Engineer: Our target is a WhiB family transcriptional regulator from Streptomyces.

Target sequence: MPHLSTQLAALLTLHRHPQWPHRACVRTDAVGEPLLTSQGVRITTELFYATDAKQQRAASKVCTTSCPLVDACRDYALGGDGWWESEGVWGGLTAKERESIRRAQTKRRSRQARQPRPVAVLNWQPTDKQRELVRALARKNDLRAAAESLGSTYASVRWMHARMCRNLGFFPDELTIGQFVAAATNRMADTKKPARRRMADAA

Starting antibody Fv: VH: DVKLQESGGGLVQPGGSLKLSCAASGFTFFSPWMSWVRQTPEKRLEWVAYISQLGKFIYYPDTVKGRFTISRDNAKNTLYLQMNSLKEDTAMYYCAREDSLTGYGGLMLVWGAGTTVTVSS VL: DIQMTQSPSSLSASLGGKVTITCKASQDINNYLAWYQHKPGKGPRLLIHYASILLPGIPSRFSGSGSGRDYSFSISNLEPEDIATYYCLQYDYTYTFGGGTKLEIK

The predicted pose of the binder on its target:
Amino acid sequence: MPHLSTQLAALLTLHRHPQWPHRACVRTDAVGEPLLTSQGVRITTELFYATDAKQQRAASKVCTTSCPLVDACRDYALGGDGWWESEGVWGGLTAKERESIRRAQTKRRSRQARQPRPVAVLNWQPTDKQRELVRALARKNDLRAAAESLGSTYASVRWMHARMCRNLGFFPDELTIGQFVAAATNRMADTKKPARRRMADAA
Amino acid sequence: DVKLQESGGGLVQPGGSLKLSCAASGFTFFSPWMSWVRQTPEKRLEWVAYISQLGKFIYYPDTVKGRFTISRDNAKNTLYLQMNSLKEDTAMYYCAREDSLTGYGGLMLVWGAGTTVTVSS
Amino acid sequence: DIQMTQSPSSLSASLGGKVTITCKASQDINNYLAWYQHKPGKGPRLLIHYASILLPGIPSRFSGSGSGRDYSFSISNLEPEDIATYYCLQYDYTYTFGGGTKLEIK
């Protein structure tokens, strides 16, 4: 149980793990056949990775109208980890829409505009590498030492730590490493295997 | 059920002070940044303040800066707005929870019912 | 503080028609522009964020566009439920609401 105040406990409620198997993109009828959209299109994994705009719209509509996890998928795909989710419809957003958001952030940095406030991402789903970093920091209490133990560069670990701080709603140097580990561990209390992550990728 | 409930509104004289409270339930209160927004008698919406989870980052518009103080007590799940030197501040005051939809910027998605402040001589 | 100028202040339109509302910022707000719908007796409802991205469950007849300082919001195929006041909100680090647009259906 976390020794943190109850204030950080709801970071963990943002990931609704019991609903992950019920994603609309993987639903089937009683005989195991994919469901259909209102337009008669089969709702399969292939629909969510289609490249034409009409099919992408249909996939997006399934997410936004039928999926109990649409917000969680969207926040995962738009988090600071978005570069590994370069394809497919995630949380109702096409790859183009997600790229547009990332480009706007890059333009802002290029103009030396203020960085956006770090407001907690309601449905951020940590990656396996992010979970590994939290465990390494719990042992080492130091970014460089954690990077060594993971076989990673300090720069990579620093960037990942900063991104995770922002996803938790904190500026990167606002928390001590111990506070970060506690907040992130509460967020990661789900011990389910990465099938959620794979299905989010497919969606 | 996520709920925000404001209290502490009332009638106050010009130059007076008032402290508003917002009780939160149904979510982990310190997770989001929190805001106060007011609706004037002319039905205009005006943001008044926001505060970060630990209270380290606080911002106000120029119209209330120096007169209003936002604070939060995370152990009591309560947001506060101390209003001093009241003048043209008659409004319905709402607290709001901020959520990020994209990881870039926050938006007010959950609002309380509001509490009325009337500044009148 | 960033100023937001919203136009027009009121609109009257027919069912099935289309309306367009604009907001102009006093400086570049980098697409940190949202559109809210506000009906009496209810809290404001977020429709669009990042200038053009619809929230889940919002009908596609709502749309937003723009960049820099100039943004617009449109409703096509107007329905009776669209009677409301609409506000833009800039959220580039701080918040500023536009003055609002009251929409009525003839």

Where does it sit?

Analyst: Mainly on two target stretches, Arg114 to Val121 and Leu168 to Glu174, which offer arginines, hydrophobic side chains and exposed backbone. All structures and binding effects here are computed predictions, with no laboratory measurement behind them. Numbering is sequential along each chain, and residues without a chain label are the target's.

Engineer: Take heavy-chain P32Y/L54F/Y104E. Heavy-chain Pro32 in CDR-H1 has no steady contact, while heavy-chain Leu54 in H2 rests on Phe170 and heavy-chain Tyr104 in H3 on Gln105. How does this mutant fare against the start?

Analyst: Far better in the prediction, so it becomes the working design. The pose shifts. Heavy-chain Tyr32 packs on Ala120 and hydrogen-bonds to Arg187, heavy-chain Phe54 keeps Phe170, heavy-chain Glu104 meets Pro116, and heavy-chain Leu101 gains Leu122. Tyrosine's reach and hydroxyl plausibly help, though the three edits share the credit.

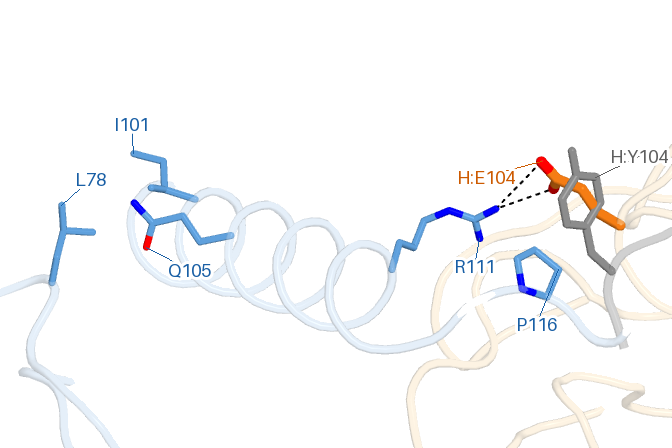
Heavy-chain Y104E near Gln105, Arg111 and Pro116, with the old side chain gray, the new one orange and target residues blue. Each close-up shows one of several predicted models, with close polar atoms joined by dashes; only those that persist from model to model count as bonds in the text.

Engineer: How does heavy-chain Y50H/F57W/R97K with light-chain Y93K look for binding? Both tyrosines pack on and hydrogen-bond with Arg117, the light-chain one also touching Pro116. Heavy-chain Phe57 lies on Phe171, and heavy-chain Arg97 grazes Leu122.

Analyst: Poor; predicted binding deteriorates sharply, and the model cannot place the antibody reliably. Replacing two tyrosines around Arg117, one with a like charge, may dismantle its pocket.

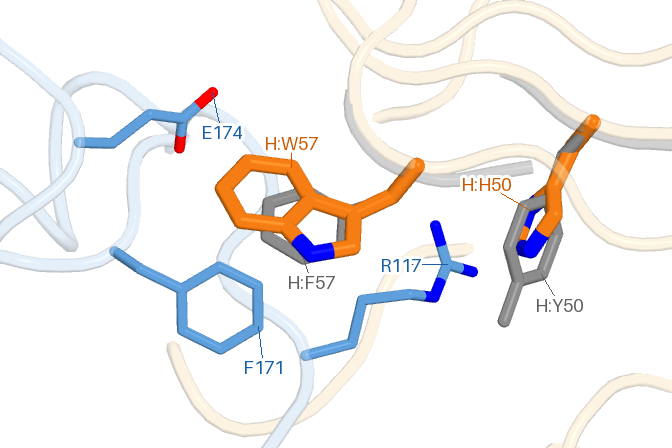
Heavy-chain F57W/Y50H overlaid on the earlier pose, near Arg117, Phe171 and Glu174.

Engineer: Heavy-chain Y32Q/F57I/G106P changes the partners of Ala120, Arg187 and Phe171, plus an H3 glycine skimming Arg117 and Val119. Does it make a better binder?

Analyst: No, a far worse one is predicted, with no dependable pose. Two aromatic rings disappear, and proline may restrict the loop's backbone.

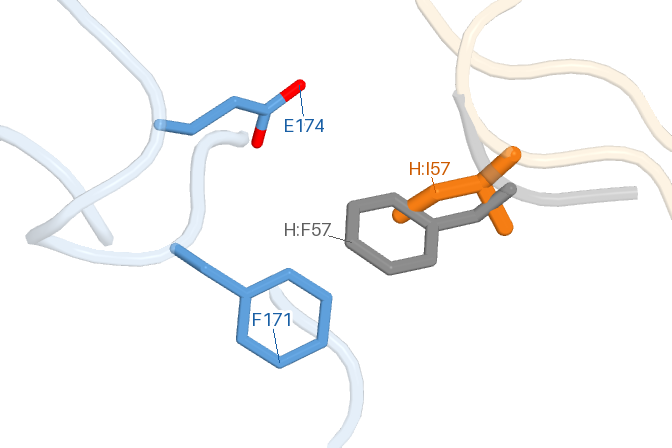
Heavy-chain F57I overlaid on the earlier pose, near Phe171 and Glu174.

Engineer: Is binding worse or better with heavy-chain G103H/G105R/G106L and light-chain D28E? The first glycine brushes Val121 and the others Arg117 and Val119, the middle one also Pro116. The L1 aspartate has no steady partner.

Analyst: Much worse, as modelled, and the placement is uncertain. These glycines probably allow turns and close approaches that bulky side chains obstruct.

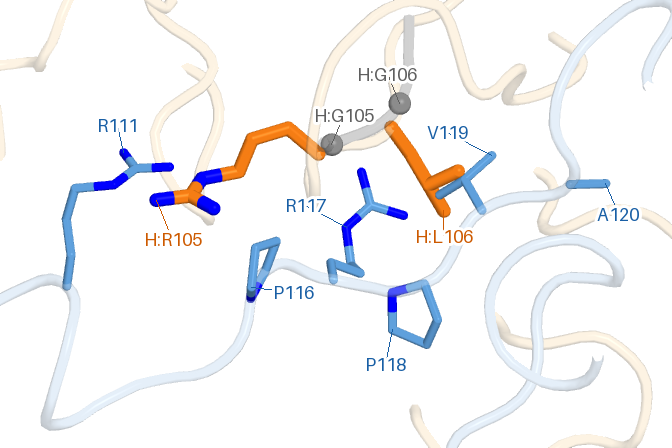
Heavy-chain G106L/G105R overlaid on the earlier pose, near Pro116, Arg117 and Val119.

Engineer: Heavy-chain Gln53 hydrogen-bonds to the backbone of Leu168 and Gly169 and, like heavy-chain Phe54, packs on Phe170. Heavy-chain Thr102 and light-chain Asn31 lack steady contacts. Is binding preserved, improved or reduced following heavy-chain Q53S/F54A/T102E with light-chain N31K?

Analyst: Improved, in the prediction, and all four edits join the working design. Heavy-chain Ser53 keeps the Gly169 bond and Phe170 contact, heavy-chain Ala54 only grazes Phe170 and Glu174, and the new charges find no steady partners.

The pose shifts: heavy-chain Phe30 gains Phe170, heavy-chain Ser31 bonds to the Leu168 backbone, and heavy-chain Thr28 trades a bond to Asp190 for packing on Asn186. Smaller H2 side chains may let H1 settle closer.

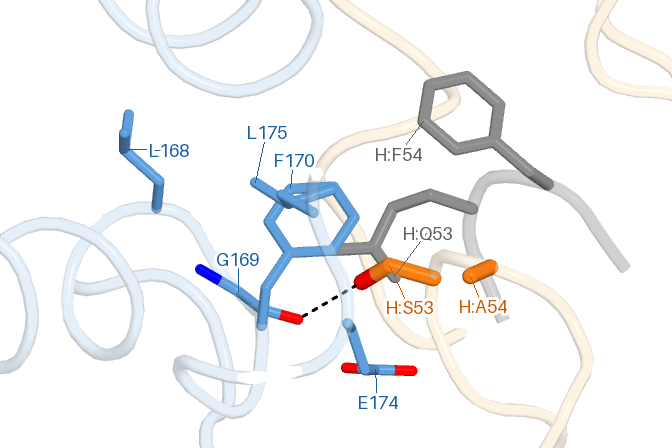
Heavy-chain Q53S/F54A near Leu168, Gly169, Phe170 and Glu174.

Engineer: Heavy-chain Trp33 spans Arg117 to Val119 and hydrogen-bonds to the backbone of Pro118 and Gly169. Light-chain Tyr93 packs on Arg117, while light-chain Pro56 has no lasting contact. How does heavy-chain W33F with light-chain P56S/Y93H compare?

Analyst: It is predicted to fare far worse, without a trustworthy pose. Phenylalanine lacks tryptophan's breadth and ring NH, which may weaken the bridge between the two target stretches.

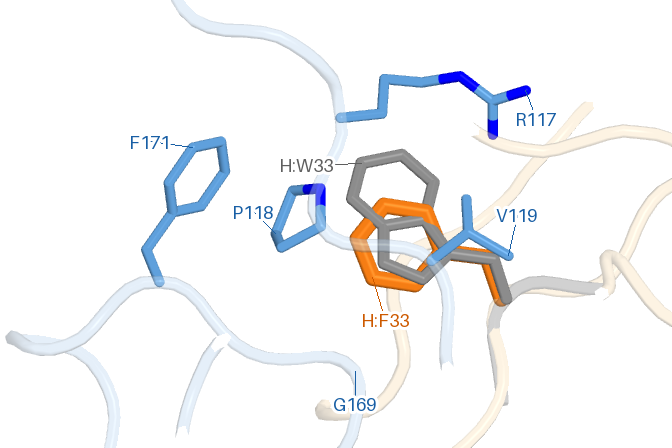
Heavy-chain W33F overlaid on the earlier pose, near Arg117, Pro118 and Gly169.

Engineer: How does heavy-chain F30A/W33V/F57S/S100K look? It changes that tryptophan, the rings on Phe170 and Phe171, and an H3 serine that packs on Val119 and Val121 and pairs backbones with Ala120 and Leu122.

Analyst: Very poor; predicted binding drops steeply and no clear pose emerges. Losing three rings likely strips away hydrophobic packing, and lysine may crowd the backbone pairing.

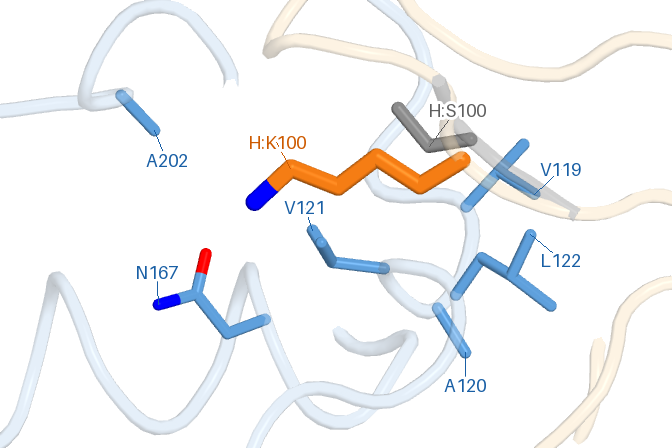
Heavy-chain S100K overlaid on the earlier pose, near Val119, Ala120, Val121 and Leu122.

Engineer: Does heavy-chain Y50R/E102V with light-chain D28E/D92E improve the binder? Only the H2 tyrosine has a steady partner, Arg117.

Analyst: No, it is expected to bind far worse, and its position is unresolved. Putting arginine against Arg117 is the likeliest problem, since the charges repel.

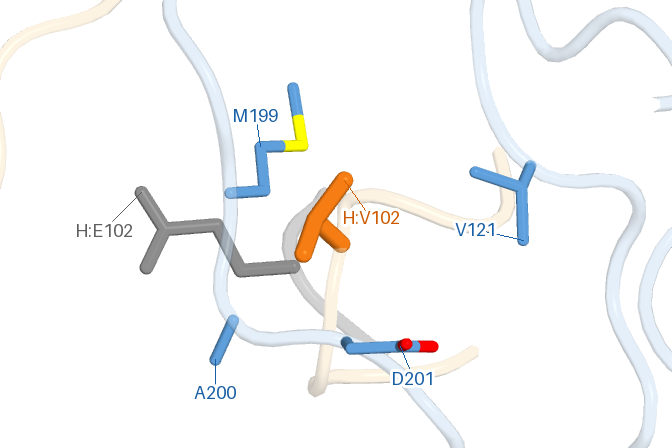
Heavy-chain E102V overlaid on the earlier pose, near Val121, Met199 and Asp201.

Engineer: Heavy-chain Phe30 lies on Phe170, light-chain Tyr95 in L3 hydrogen-bonds to Arg117, and light-chain Asp28 and Asp92 have no steady contacts. Is binding worse or better with heavy-chain F30W and light-chain D28E/D92V/Y95V?

Analyst: Far worse by prediction, with no convincing pose. Valine cannot replace the tyrosine's hydroxyl, and tryptophan may fit poorly beside Phe170.

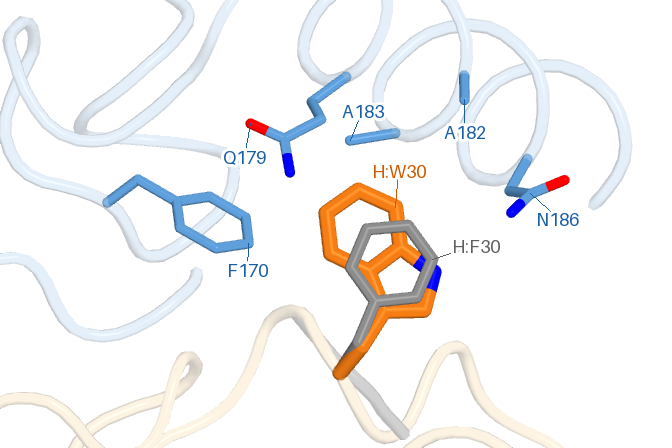
Heavy-chain F30W overlaid on the earlier pose, near Phe170, Ala183 and Asn186.

Engineer: Heavy-chain F57H/E98L/L109R changes the ring on Phe171, an H3 salt bridge to Arg117 and a leucine against Leu122. Is binding preserved, improved or reduced?

Analyst: Greatly reduced in the model, and the antibody adopts a different pose. Heavy-chain His57 packs on Leu11, Glu85 and Trp90 and hydrogen-bonds to Glu85, while the other two lose steady contact. Removing Arg117's countercharge and bringing charge to Leu122 probably disfavor the original site.

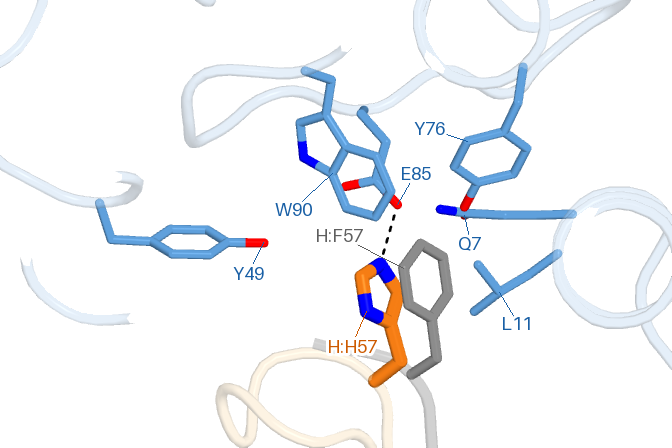
Heavy-chain F57H near Leu11, Glu85 and Trp90, with the old binder overlaid on the new pose.

Engineer: How does heavy-chain Y32L/Y50W with light-chain Y93F fare? The first tyrosine engages Ala120 and Arg187, and the others flank Arg117.

Analyst: Far worse, the prediction says, and no pose is reliable. All three hydroxyls go, including those bonding to Arg187 and Arg117, so hydrophobic bulk alone seems insufficient.

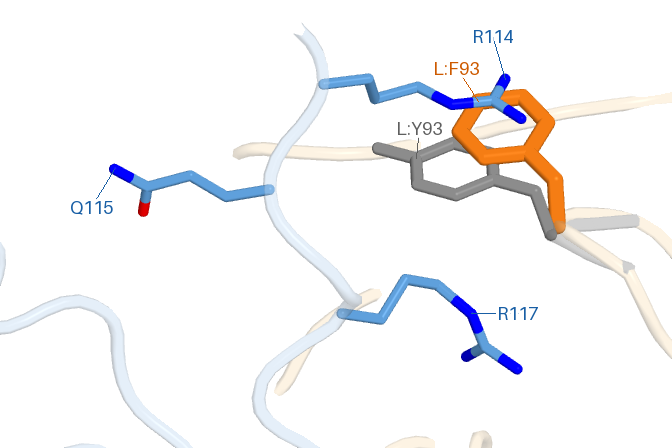
Light-chain Y93F overlaid on the earlier pose, near Arg114, Gln115 and Arg117.

Engineer: How does heavy-chain F30N/E102K/G106S look? The phenylalanine covers Phe170, the glutamate has no steady partner, and the glycine skims Arg117 and Val119.

Analyst: Poor; computed binding falls greatly, with the placement in doubt. Asparagine offers Phe170 little hydrophobic surface, and added positive charge may suit this arginine-rich target badly.

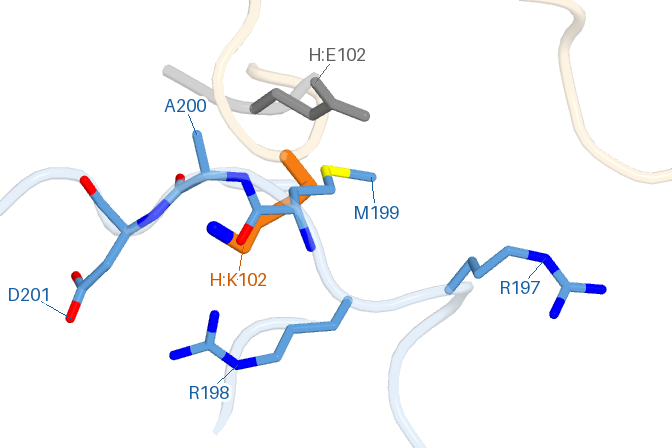
Heavy-chain E102K overlaid on the earlier pose, near Arg197, Arg198 and Asp201.

Engineer: Does heavy-chain D99V with light-chain D28E/D92R/Y95S make a better binder? Heavy-chain Asp99 packs on Leu122 and light-chain Tyr95 bonds to Arg117; the other two make no steady contact.

Analyst: No, a much worse one is predicted, lacking a settled pose. Serine is probably too short to reach Arg117, and two negative charges are lost as well.

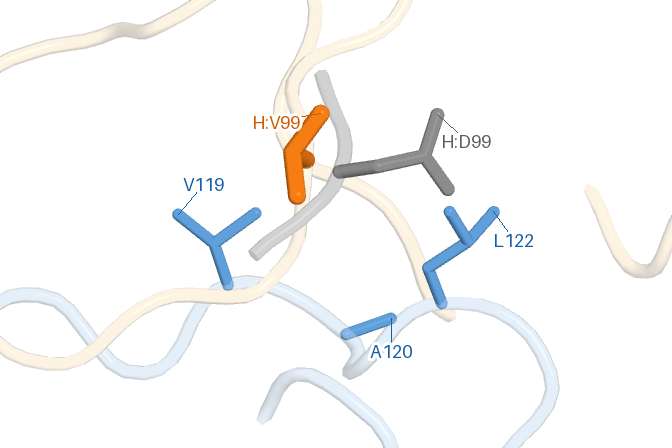
Heavy-chain D99V overlaid on the earlier pose, near Val119, Ala120 and Leu122.

Engineer: Is binding worse or better with heavy-chain W33Y/L101I/G103S? The tryptophan bridges Pro118 and Gly169, the leucine meets Leu122, and the glycine now has no steady contact.

Analyst: Far worse in the model, with no credible placement. Tyrosine can donate a hydrogen bond, but its geometry may not match tryptophan's. The H3 edits could also contribute.

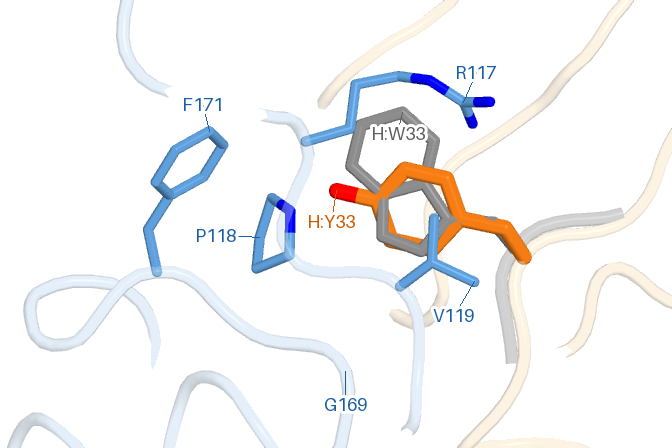
Heavy-chain W33Y overlaid on the earlier pose, near Pro118, Gly169 and Phe171.

Engineer: Take heavy-chain Y32I/F57L/G105N with light-chain D28S. The tyrosine holds Ala120 and Arg187, the phenylalanine meets Phe171, the glycine brushes Arg117 and Val119, and the aspartate has no steady partner. Is binding preserved, improved or reduced?

Analyst: Reduced, as predicted by the model. Heavy-chain Leu57 still packs on Phe171, but heavy-chain Ile32 only grazes Ala120, and the other two make no steady contact. Heavy-chain Ser31 swaps its Leu168 bond for packing on Phe170, heavy-chain Thr28 now hydrogen-bonds to Asn186, and heavy-chain Trp33 gains Phe171. These gains apparently cannot offset losses such as the Arg187 bond.

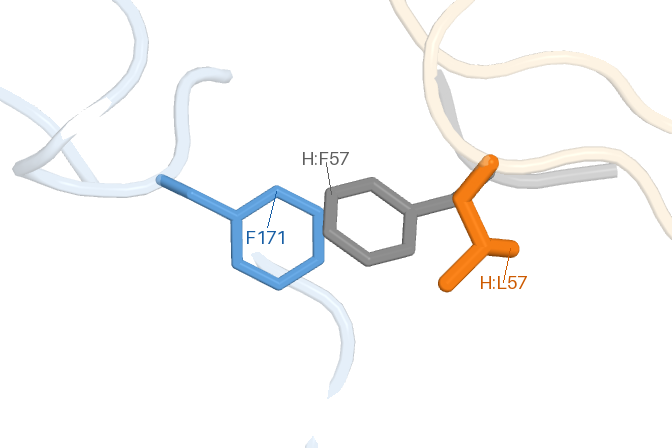
Heavy-chain F57L near Phe171, with the old binder overlaid on the new pose.

Engineer: Which design is best overall?

Analyst: The one carrying heavy-chain P32Y/Q53S/L54A/T102E/Y104E and light-chain N31K. It is predicted to bind far better than the start, with a confidently modelled interface.

Final sequences: VH: DVKLQESGGGLVQPGGSLKLSCAASGFTFFSYWMSWVRQTPEKRLEWVAYISSAGKFIYYPDTVKGRFTISRDNAKNTLYLQMNSLKEDTAMYYCAREDSLEGEGGLMLVWGAGTTVTVSS VL: DIQMTQSPSSLSASLGGKVTITCKASQDINKYLAWYQHKPGKGPRLLIHYASILLPGIPSRFSGSGSGRDYSFSISNLEPEDIATYYCLQYDYTYTFGGGTKLEIK

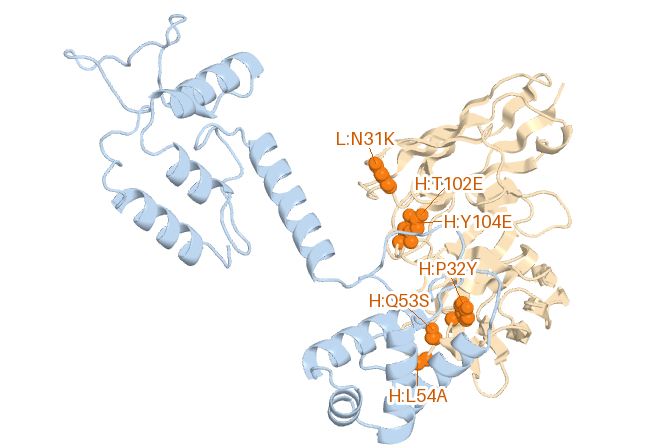
The whole final complex, with the target pale blue, the binder pale orange and side chains that differ from the start as orange spheres.

Engineer: What does this target want from a binder?

Analyst: Every mutant combines edits, so single-position preferences are inferences. The predictions favor surrounding Arg117 with acidic heavy-chain Glu98 and aromatic heavy-chain Tyr50 and light-chain Tyr93 and Tyr95. They favor heavy-chain Trp33 bridging Pro118 and Gly169, heavy-chain Tyr32 reaching Arg187, and heavy-chain Phe30 and Phe57 against Phe170 and Phe171.

Small side chains appear to suit heavy-chain positions 53 and 54. In H3, the predictions favor compact heavy-chain Ser100 pairing with the target's backbone, and heavy-chain Leu101 and Leu109 against Leu122. They disfavor positive charge beside Arg117, enlarging the H3 glycines, and replacing the central aromatics, even with similar rings.